The target is a bacterial universal stress protein.

Target sequence: MKIDIQLVLAPIDFSDQANVVIEWATHMAEEHSSKILLLHVYHLPVEFQQLEGAYLPPDFWSNVKKEAEQQLATHSQQIRKHEVEVETLVREGYPATVIVEEAERQRADLIVIGTHGHTGLKHLLLGSIAERVVRTAPCPVLTVKGS

Starting binder sequence: DKKAVFEEIEEIIETMLQELKNAEKKGGKDSVFEKIVEKMADKLSEVLEKNKLPSKAKRIYATTLVEMVKNGSLDEIDIFLDAFRKSKDEYLKQ

Computed backbone of the complex, before any changes:
Amino acid sequence: MKIDIQLVLAPIDFSDQANVVIEWATHMAEEHSSKILLLHVYHLPVEFQQLEGAYLPPDFWSNVKKEAEQQLATHSQQIRKHEVEVETLVREGYPATVIVEEAERQRADLIVIGTHGHTGLKHLLLGSIAERVVRTAPCPVLTVKGS
Amino acid sequence: DKKAVFEEIEEIIETMLQELKNAEKKGGKDSVFEKIVEKMADKLSEVLEKNKLPSKAKRIYATTLVEMVKNGSLDEIDIFLDAFRKSKDEYLKQ
Repeated sequence: MKIDIQLVLAPIDFSDQANVVIEWATHMAEEHSSKILLLHVYHLPVEFQQLEGAYLPPDFWSNVKKEAEQQLATHSQQIRKHEVEVETLVREGYPATVIVEEAERQRADLIVIGTHGHTGLKHLLLGSIAERVVRTAPCPVLTVKGS
Repeated sequence: DKKAVFEEIEEIIETMLQELKNAEKKGGKDSVFEKIVEKMADKLSEVLEKNKLPSKAKRIYATTLVEMVKNGSLDEIDIFLDAFRKSKDEYLKQ
């Protein structure tokens, strides 16, 4: 019985650890001739949306999405060097929820996700996002540690 | 006018980000990060009151920034600041 990996879902958060996630996702895709979906999820509190136009410049939230899209496109170029097919996607929502939803919607065969970065916010580490993804994902999850 | 308000808000966000990055380098406790965010929420409230805007925004800014620091990375705040600058510049160009 062979494991068939056609789509790898790789969520990243633009920290220094994004490169480790990308490296592992690219390796898996090369070995299995897979496509990569590179995903970024940002969270937008509902109350903060009410400030646009009055206290935030117009189009602020659309520009948050555009800046995230630009960063994601830059990271995707590293994947393209390896001749691996990659698409990028930016979503808003709770990261673990959105990651599982996209894995289901896209029928991902593997999720590659980081466990934590080198941020000074160590109490916010992996346990919440990666743990929830591992418990609820519709497919295997490869958790990777950064350096 | 809105130009002055947006420029003051931008400076406050930039200062907060720098202080948060410095606290991160020193391995600061969560309470240090929360104090930095609360100080910035107070400064934002002053800007709003000076310009006769509703003060309810202070609570929203403070809650949102604390949540972002606790749940995200400082790289997300960088994206926030870049988006603010771009949006401000686009608005002022008109």

Every structure and outcome here is a computer's prediction, not a laboratory measurement.

We begin by changing the binder's alanine 57 to isoleucine, lysine 70 to methionine, glutamate 76 to tyrosine and serine 87 to tyrosine. The predicted effect is strongly unfavorable. Glu76 and Ser87 originally hydrogen-bond to the target's His40 and Asn63. Aromatic rings may not fit there, but the mutant has no reliable placement to inspect.

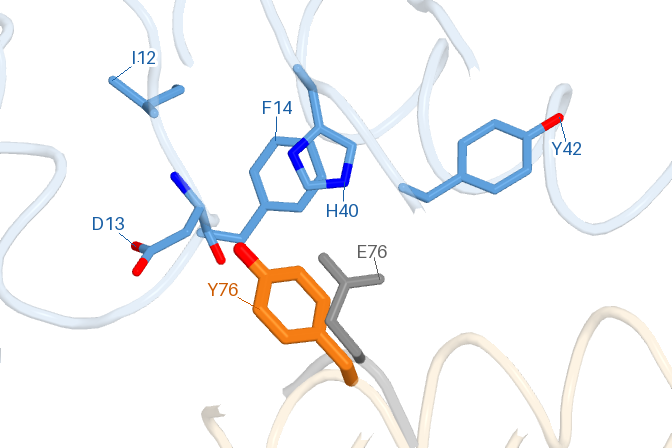
Glutamate 76 to tyrosine, overlaid on the parent's pose near target His40 and Tyr42, with the old side chain gray, the new orange and target residues blue. Throughout, dashed lines are the polar contacts of just the one model drawn; the text counts only contacts that most of the models share.

When threonine 64 goes to lysine, lysine 70 to arginine and asparagine 71 to glutamine, the modelled complex is weaker. Lys64 trades packing on target Pro45 for a hydrogen bond to the His43 backbone, perhaps a poor exchange beside greasy Phe48. The other two only brush the target, and binder Glu76 loses its hydrogen bond.

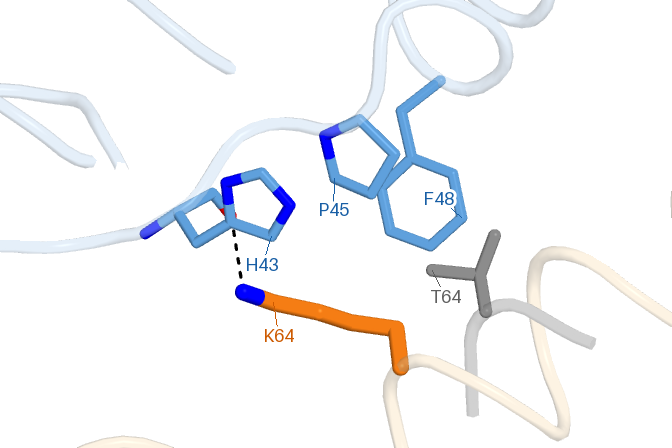
Threonine 64 to lysine, with target His43, Pro45 and Phe48.

When valine 69 to leucine and alanine 83 to aspartate enter the parent sequence, our best so far, predicted binding is greatly weakened. No dependable arrangement emerges. Ala83 normally nestles against target Phe60, Asn63 and Val64, where burying a charge is probably costly.

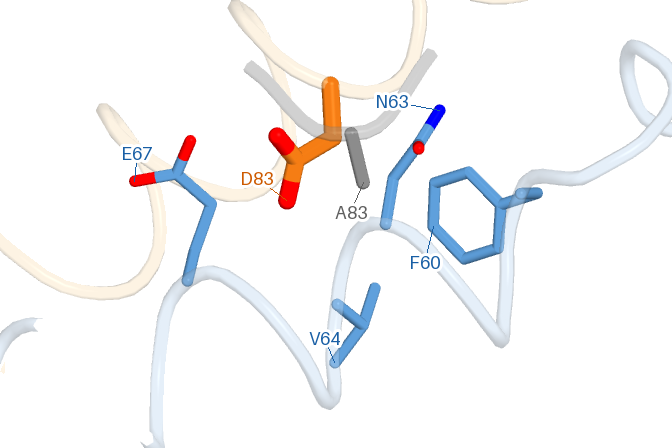
Alanine 83 to aspartate, with target Phe60, Asn63, Val64 and Glu67.

With tyrosine 61 to alanine, serine 87 to glutamine and lysine 88 to tyrosine, the binder is predicted to grip far worse. Its position becomes uncertain. One plausible cause is losing the ring of Tyr61, which covers target Phe48, Leu51 and Tyr55 in the parent.

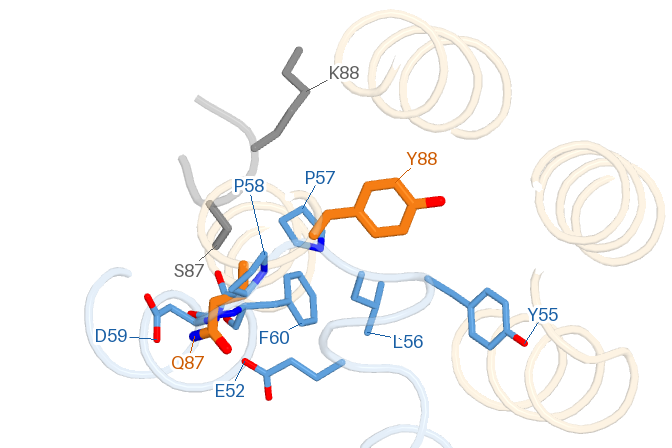
Serine 87 to glutamine and lysine 88 to tyrosine, overlaid on the parent's pose near target Pro57 and Pro58.

Phenylalanine 80 to tryptophan, lysine 86 to aspartate, serine 87 to leucine and lysine 88 to isoleucine are computed to be very unfavorable together. No convincing complex forms. Tryptophan may crowd target Phe48 and Phe60, and leucine cannot reproduce serine's hydrogen bond to target Asn63.

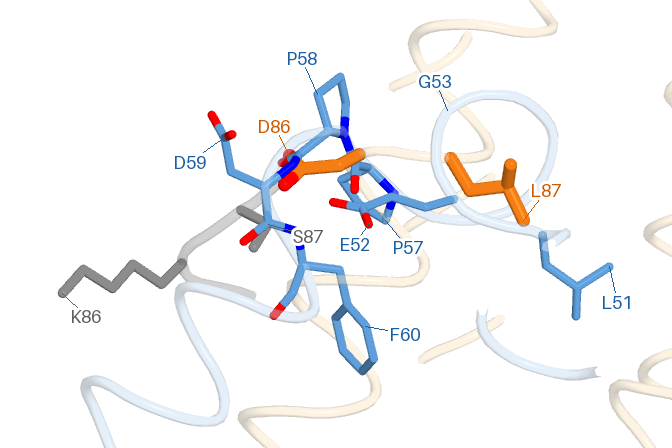
Serine 87 to leucine and lysine 86 to aspartate, overlaid on the parent's pose near target Pro57 and Phe60.

When we change lysine 2 to glycine and alanine 83 to serine, the predicted complex is much weaker, with no settled geometry. In the parent, Lys2 hydrogen-bonds to the backbone of target Gly53. Losing that could matter, as could putting a hydroxyl against target Phe60 and Val64.

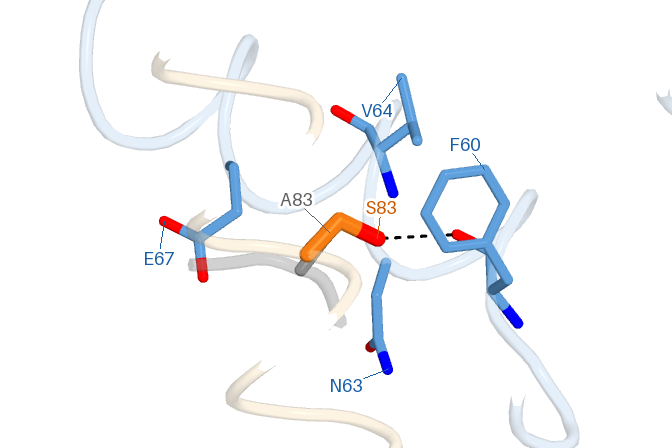
Alanine 83 to serine, with target Phe60, Asn63 and Val64.

Introducing alanine 57 to glutamine and glycine 72 to asparagine improves predicted binding. Position 57 gives up steady contact with target Tyr55. But loop position 72, which only grazed target Leu121, now rests on His43 and hydrogen-bonds to its backbone, plausibly anchoring the loop. Binder Glu67 also gains a hydrogen bond to target Tyr94. This mutant becomes the parent sequence.

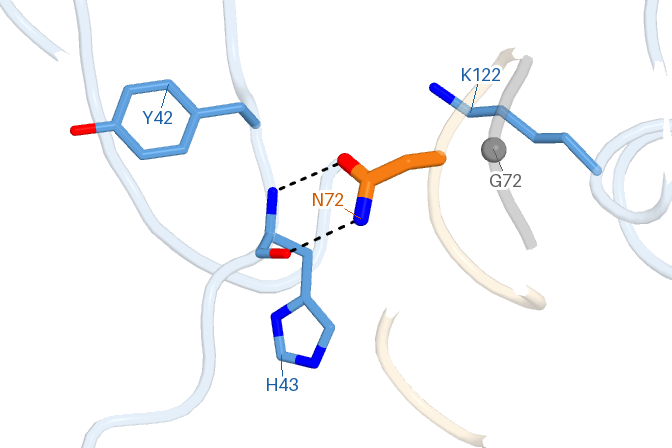
Glycine 72 to asparagine, with target Tyr42, His43 and Lys122.

With phenylalanine 6 to tyrosine, tyrosine 61 to phenylalanine, threonine 64 to glycine and aspartate 75 to proline, the modelled grip is better. Tyr6 keeps its packing on target Tyr55, Leu56 and Pro57 and adds hydrogen bonds to the Ala54 and Leu56 backbone. Phe61 extends its contacts to target Tyr55 and Leu56, Gly64 recedes from Pro45 and Phe48, and Pro75 settles on Phe14. We cannot divide the credit, and all four carry forward.

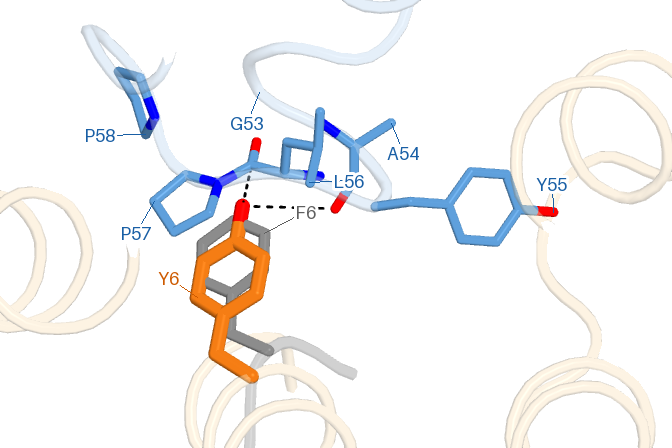
Phenylalanine 6 to tyrosine, with target Gly53 through Pro58.

Methionine 68 to glutamine, asparagine 71 to serine, asparagine 72 to leucine and leucine 74 to glutamate give an unfavorable prediction. Gln68 picks up a hydrogen bond to the target's His43 backbone, but positions 71 and 72 both leave that residue, and position 74 leaves Leu121. The losses apparently outweigh the gain.

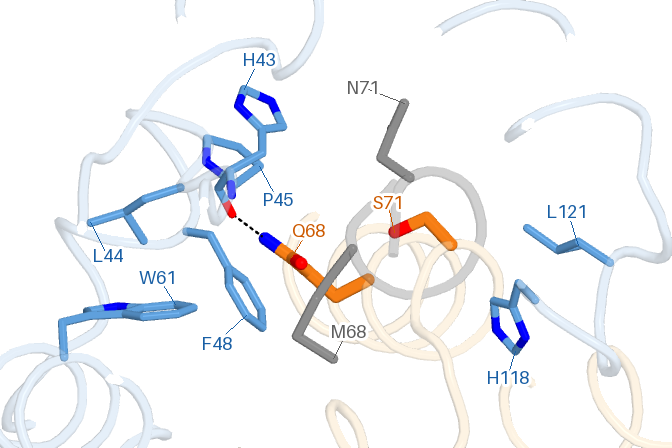
Methionine 68 to glutamine and asparagine 71 to serine, with target His43, Pro45, Phe48 and His118.

When lysine 58 becomes tyrosine and serine 87 becomes glutamine, the computed complex is far weaker and cannot be placed reliably. The parent's Lys58 bonds to target Tyr55 through its backbone, which tyrosine could also do. Suspicion therefore leans toward position 87, where glutamine may be too long to sit between target Pro57 and Asn63.

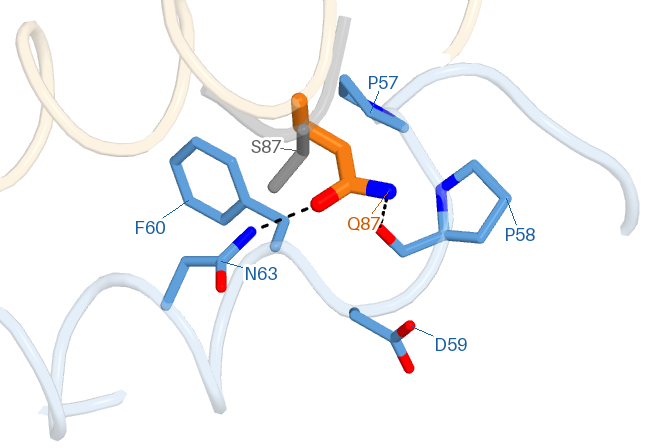
Serine 87 to glutamine, with target Pro57, Phe60 and Asn63.

Putting proline 54 to tyrosine, glycine 64 to methionine, phenylalanine 80 to tyrosine and alanine 83 to leucine into the parent sequence sharply weakens predicted binding. Met64 and Leu83 actually touch more of the target. However, Tyr80 loses target Tyr42 and Leu44, position 54 loses its backbone bond to Tyr55, and binder Tyr6 loses its bond to Ala54. Added bulk may be pushing the surfaces out of register.

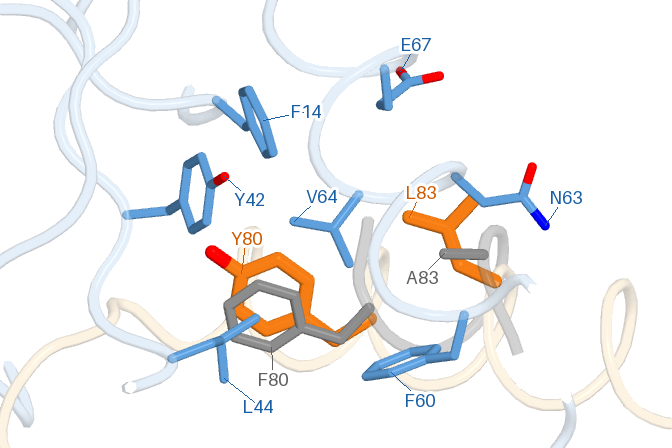
Alanine 83 to leucine and phenylalanine 80 to tyrosine, with target Tyr42, Leu44, Phe60 and Val64.

With phenylalanine 33 to leucine and alanine 83 to leucine, the expected grip is much worse, and no trustworthy pose remains. The parent's Phe33 lies on target Leu121 and Leu124, so shrinking it may contribute. Still, charged, polar and larger residues at 83 have all accompanied steep declines, suggesting a tight, nonpolar site.

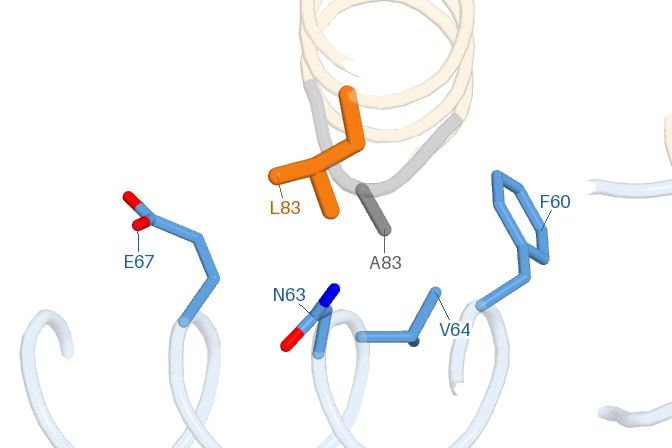
Alanine 83 to leucine, with target Phe60, Asn63 and Val64.

Asparagine 71 to lysine, glutamate 76 to glutamine and glutamate 90 to aspartate are favorable in the prediction. Lys71 stays on target His43. Gln76 gives up a salt bridge to target Lys122 but keeps the His40 hydrogen bond and packs against Tyr42. The shorter Asp90 withdraws from target Asp59, possibly easing repulsion. Some other contacts fade, so the cause is uncertain, but this is our new parent sequence.

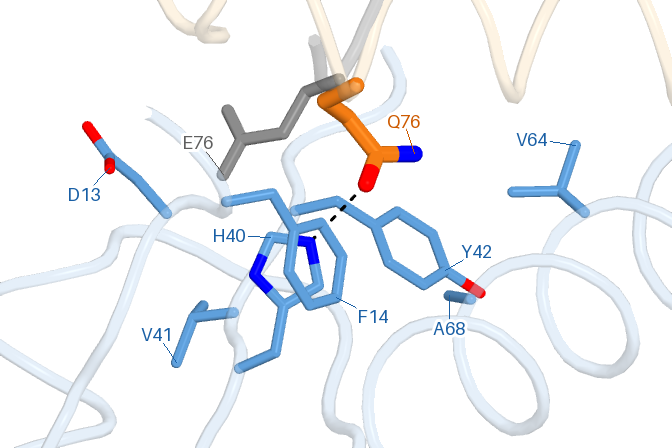
Glutamate 76 to glutamine, with target His40 and Tyr42.

When we change leucine 53 to methionine, asparagine 72 to aspartate and phenylalanine 84 to serine, the modelled complex is far weaker, with no clear docking position. Serine cannot replace Phe84's ring against target Leu56, Pro57 and Phe60. Aspartate also lacks the amide that probably donates the hydrogen bond to target His43.

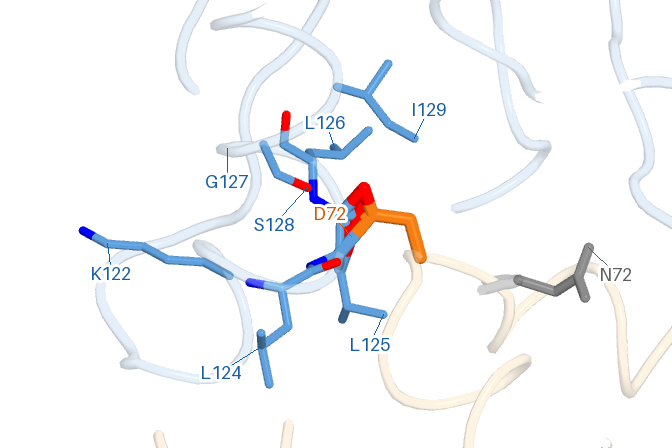
Asparagine 72 to aspartate, with target Lys122 and Leu124 through Ile129.

Adding aspartate 30 to serine, phenylalanine 33 to methionine and leucine 48 to phenylalanine leaves predicted binding essentially unchanged. Position 30 shifts from target His123 to Leu124, Met33 keeps Gly120 but not Leu121, and Phe48 loses Tyr55. These second-helix contacts seem relatively forgiving. We keep the parent sequence.

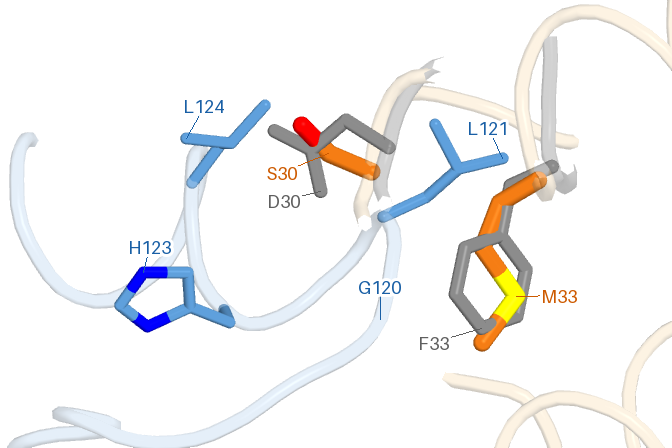
Aspartate 30 to serine and phenylalanine 33 to methionine, with target Gly120, Leu121, His123 and Leu124.

With leucine 48 to phenylalanine, methionine 68 to glycine, phenylalanine 80 to valine and lysine 88 to alanine, the predicted grip is far worse. The mutation at 48 was tolerated in the previous mutant, which points toward the others. Val80 no longer reaches target Tyr42 and Leu44, Gly68 keeps only a light touch on Pro45, and binder Tyr6 slips off target Tyr55.

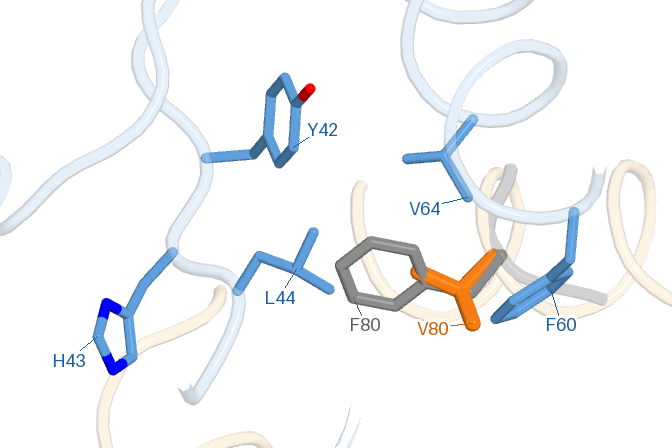
Phenylalanine 80 to valine, with target Tyr42, Leu44, Phe60 and Val64.

The best design is therefore the parent sequence that gained Lys71, Gln76 and Asp90, on top of Gln57, Asn72, Tyr6, Phe61, Gly64 and Pro75. It is predicted to bind far better than the start, with a confidently modelled interface.

Final binder sequence: DKKAVYEEIEEIIETMLQELKNAEKKGGKDSVFEKIVEKMADKLSEVLEKNKLPSKQKRIFATGLVEMVKKNSLPQIDIFLDAFRKSKDDYLKQ

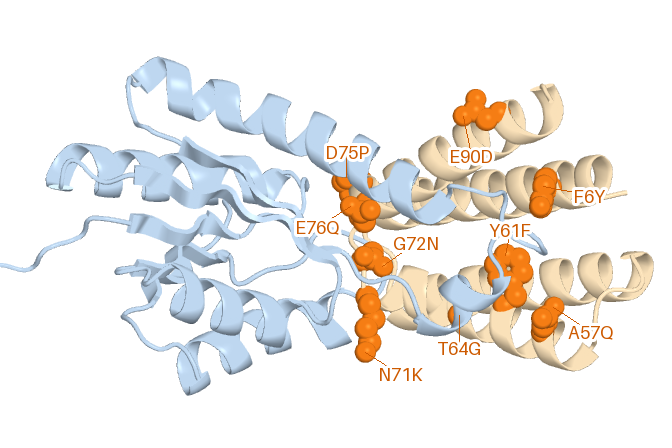
The final complex, with the target pale blue, the binder pale orange and side chains that differ from the start as orange spheres.

So what does this target want? Mutations always came in groups, so these preferences are inferences. The predictions favor aromatic rings at binder positions 6, 61 and 84, covering the target's hydrophobic stretch from Phe48 to Phe60, with tyrosine at 6 also bonding to the backbone. They favor phenylalanine at 80 against target Tyr42, Leu44 and Val64, and proline at 75 on Phe14.

For polar contacts, they favor binder Asn72 on the target's His43 backbone, Gln76 on His40 and Ser87 on Asn63. Where room appears limited, they favor small residues: glycine at 64 and alanine at 83.

They disfavor long side chains at binder position 64, bulk or polarity at 83, anything larger than serine at 87, resizing Phe80, and stripping the ring from 61 or 84.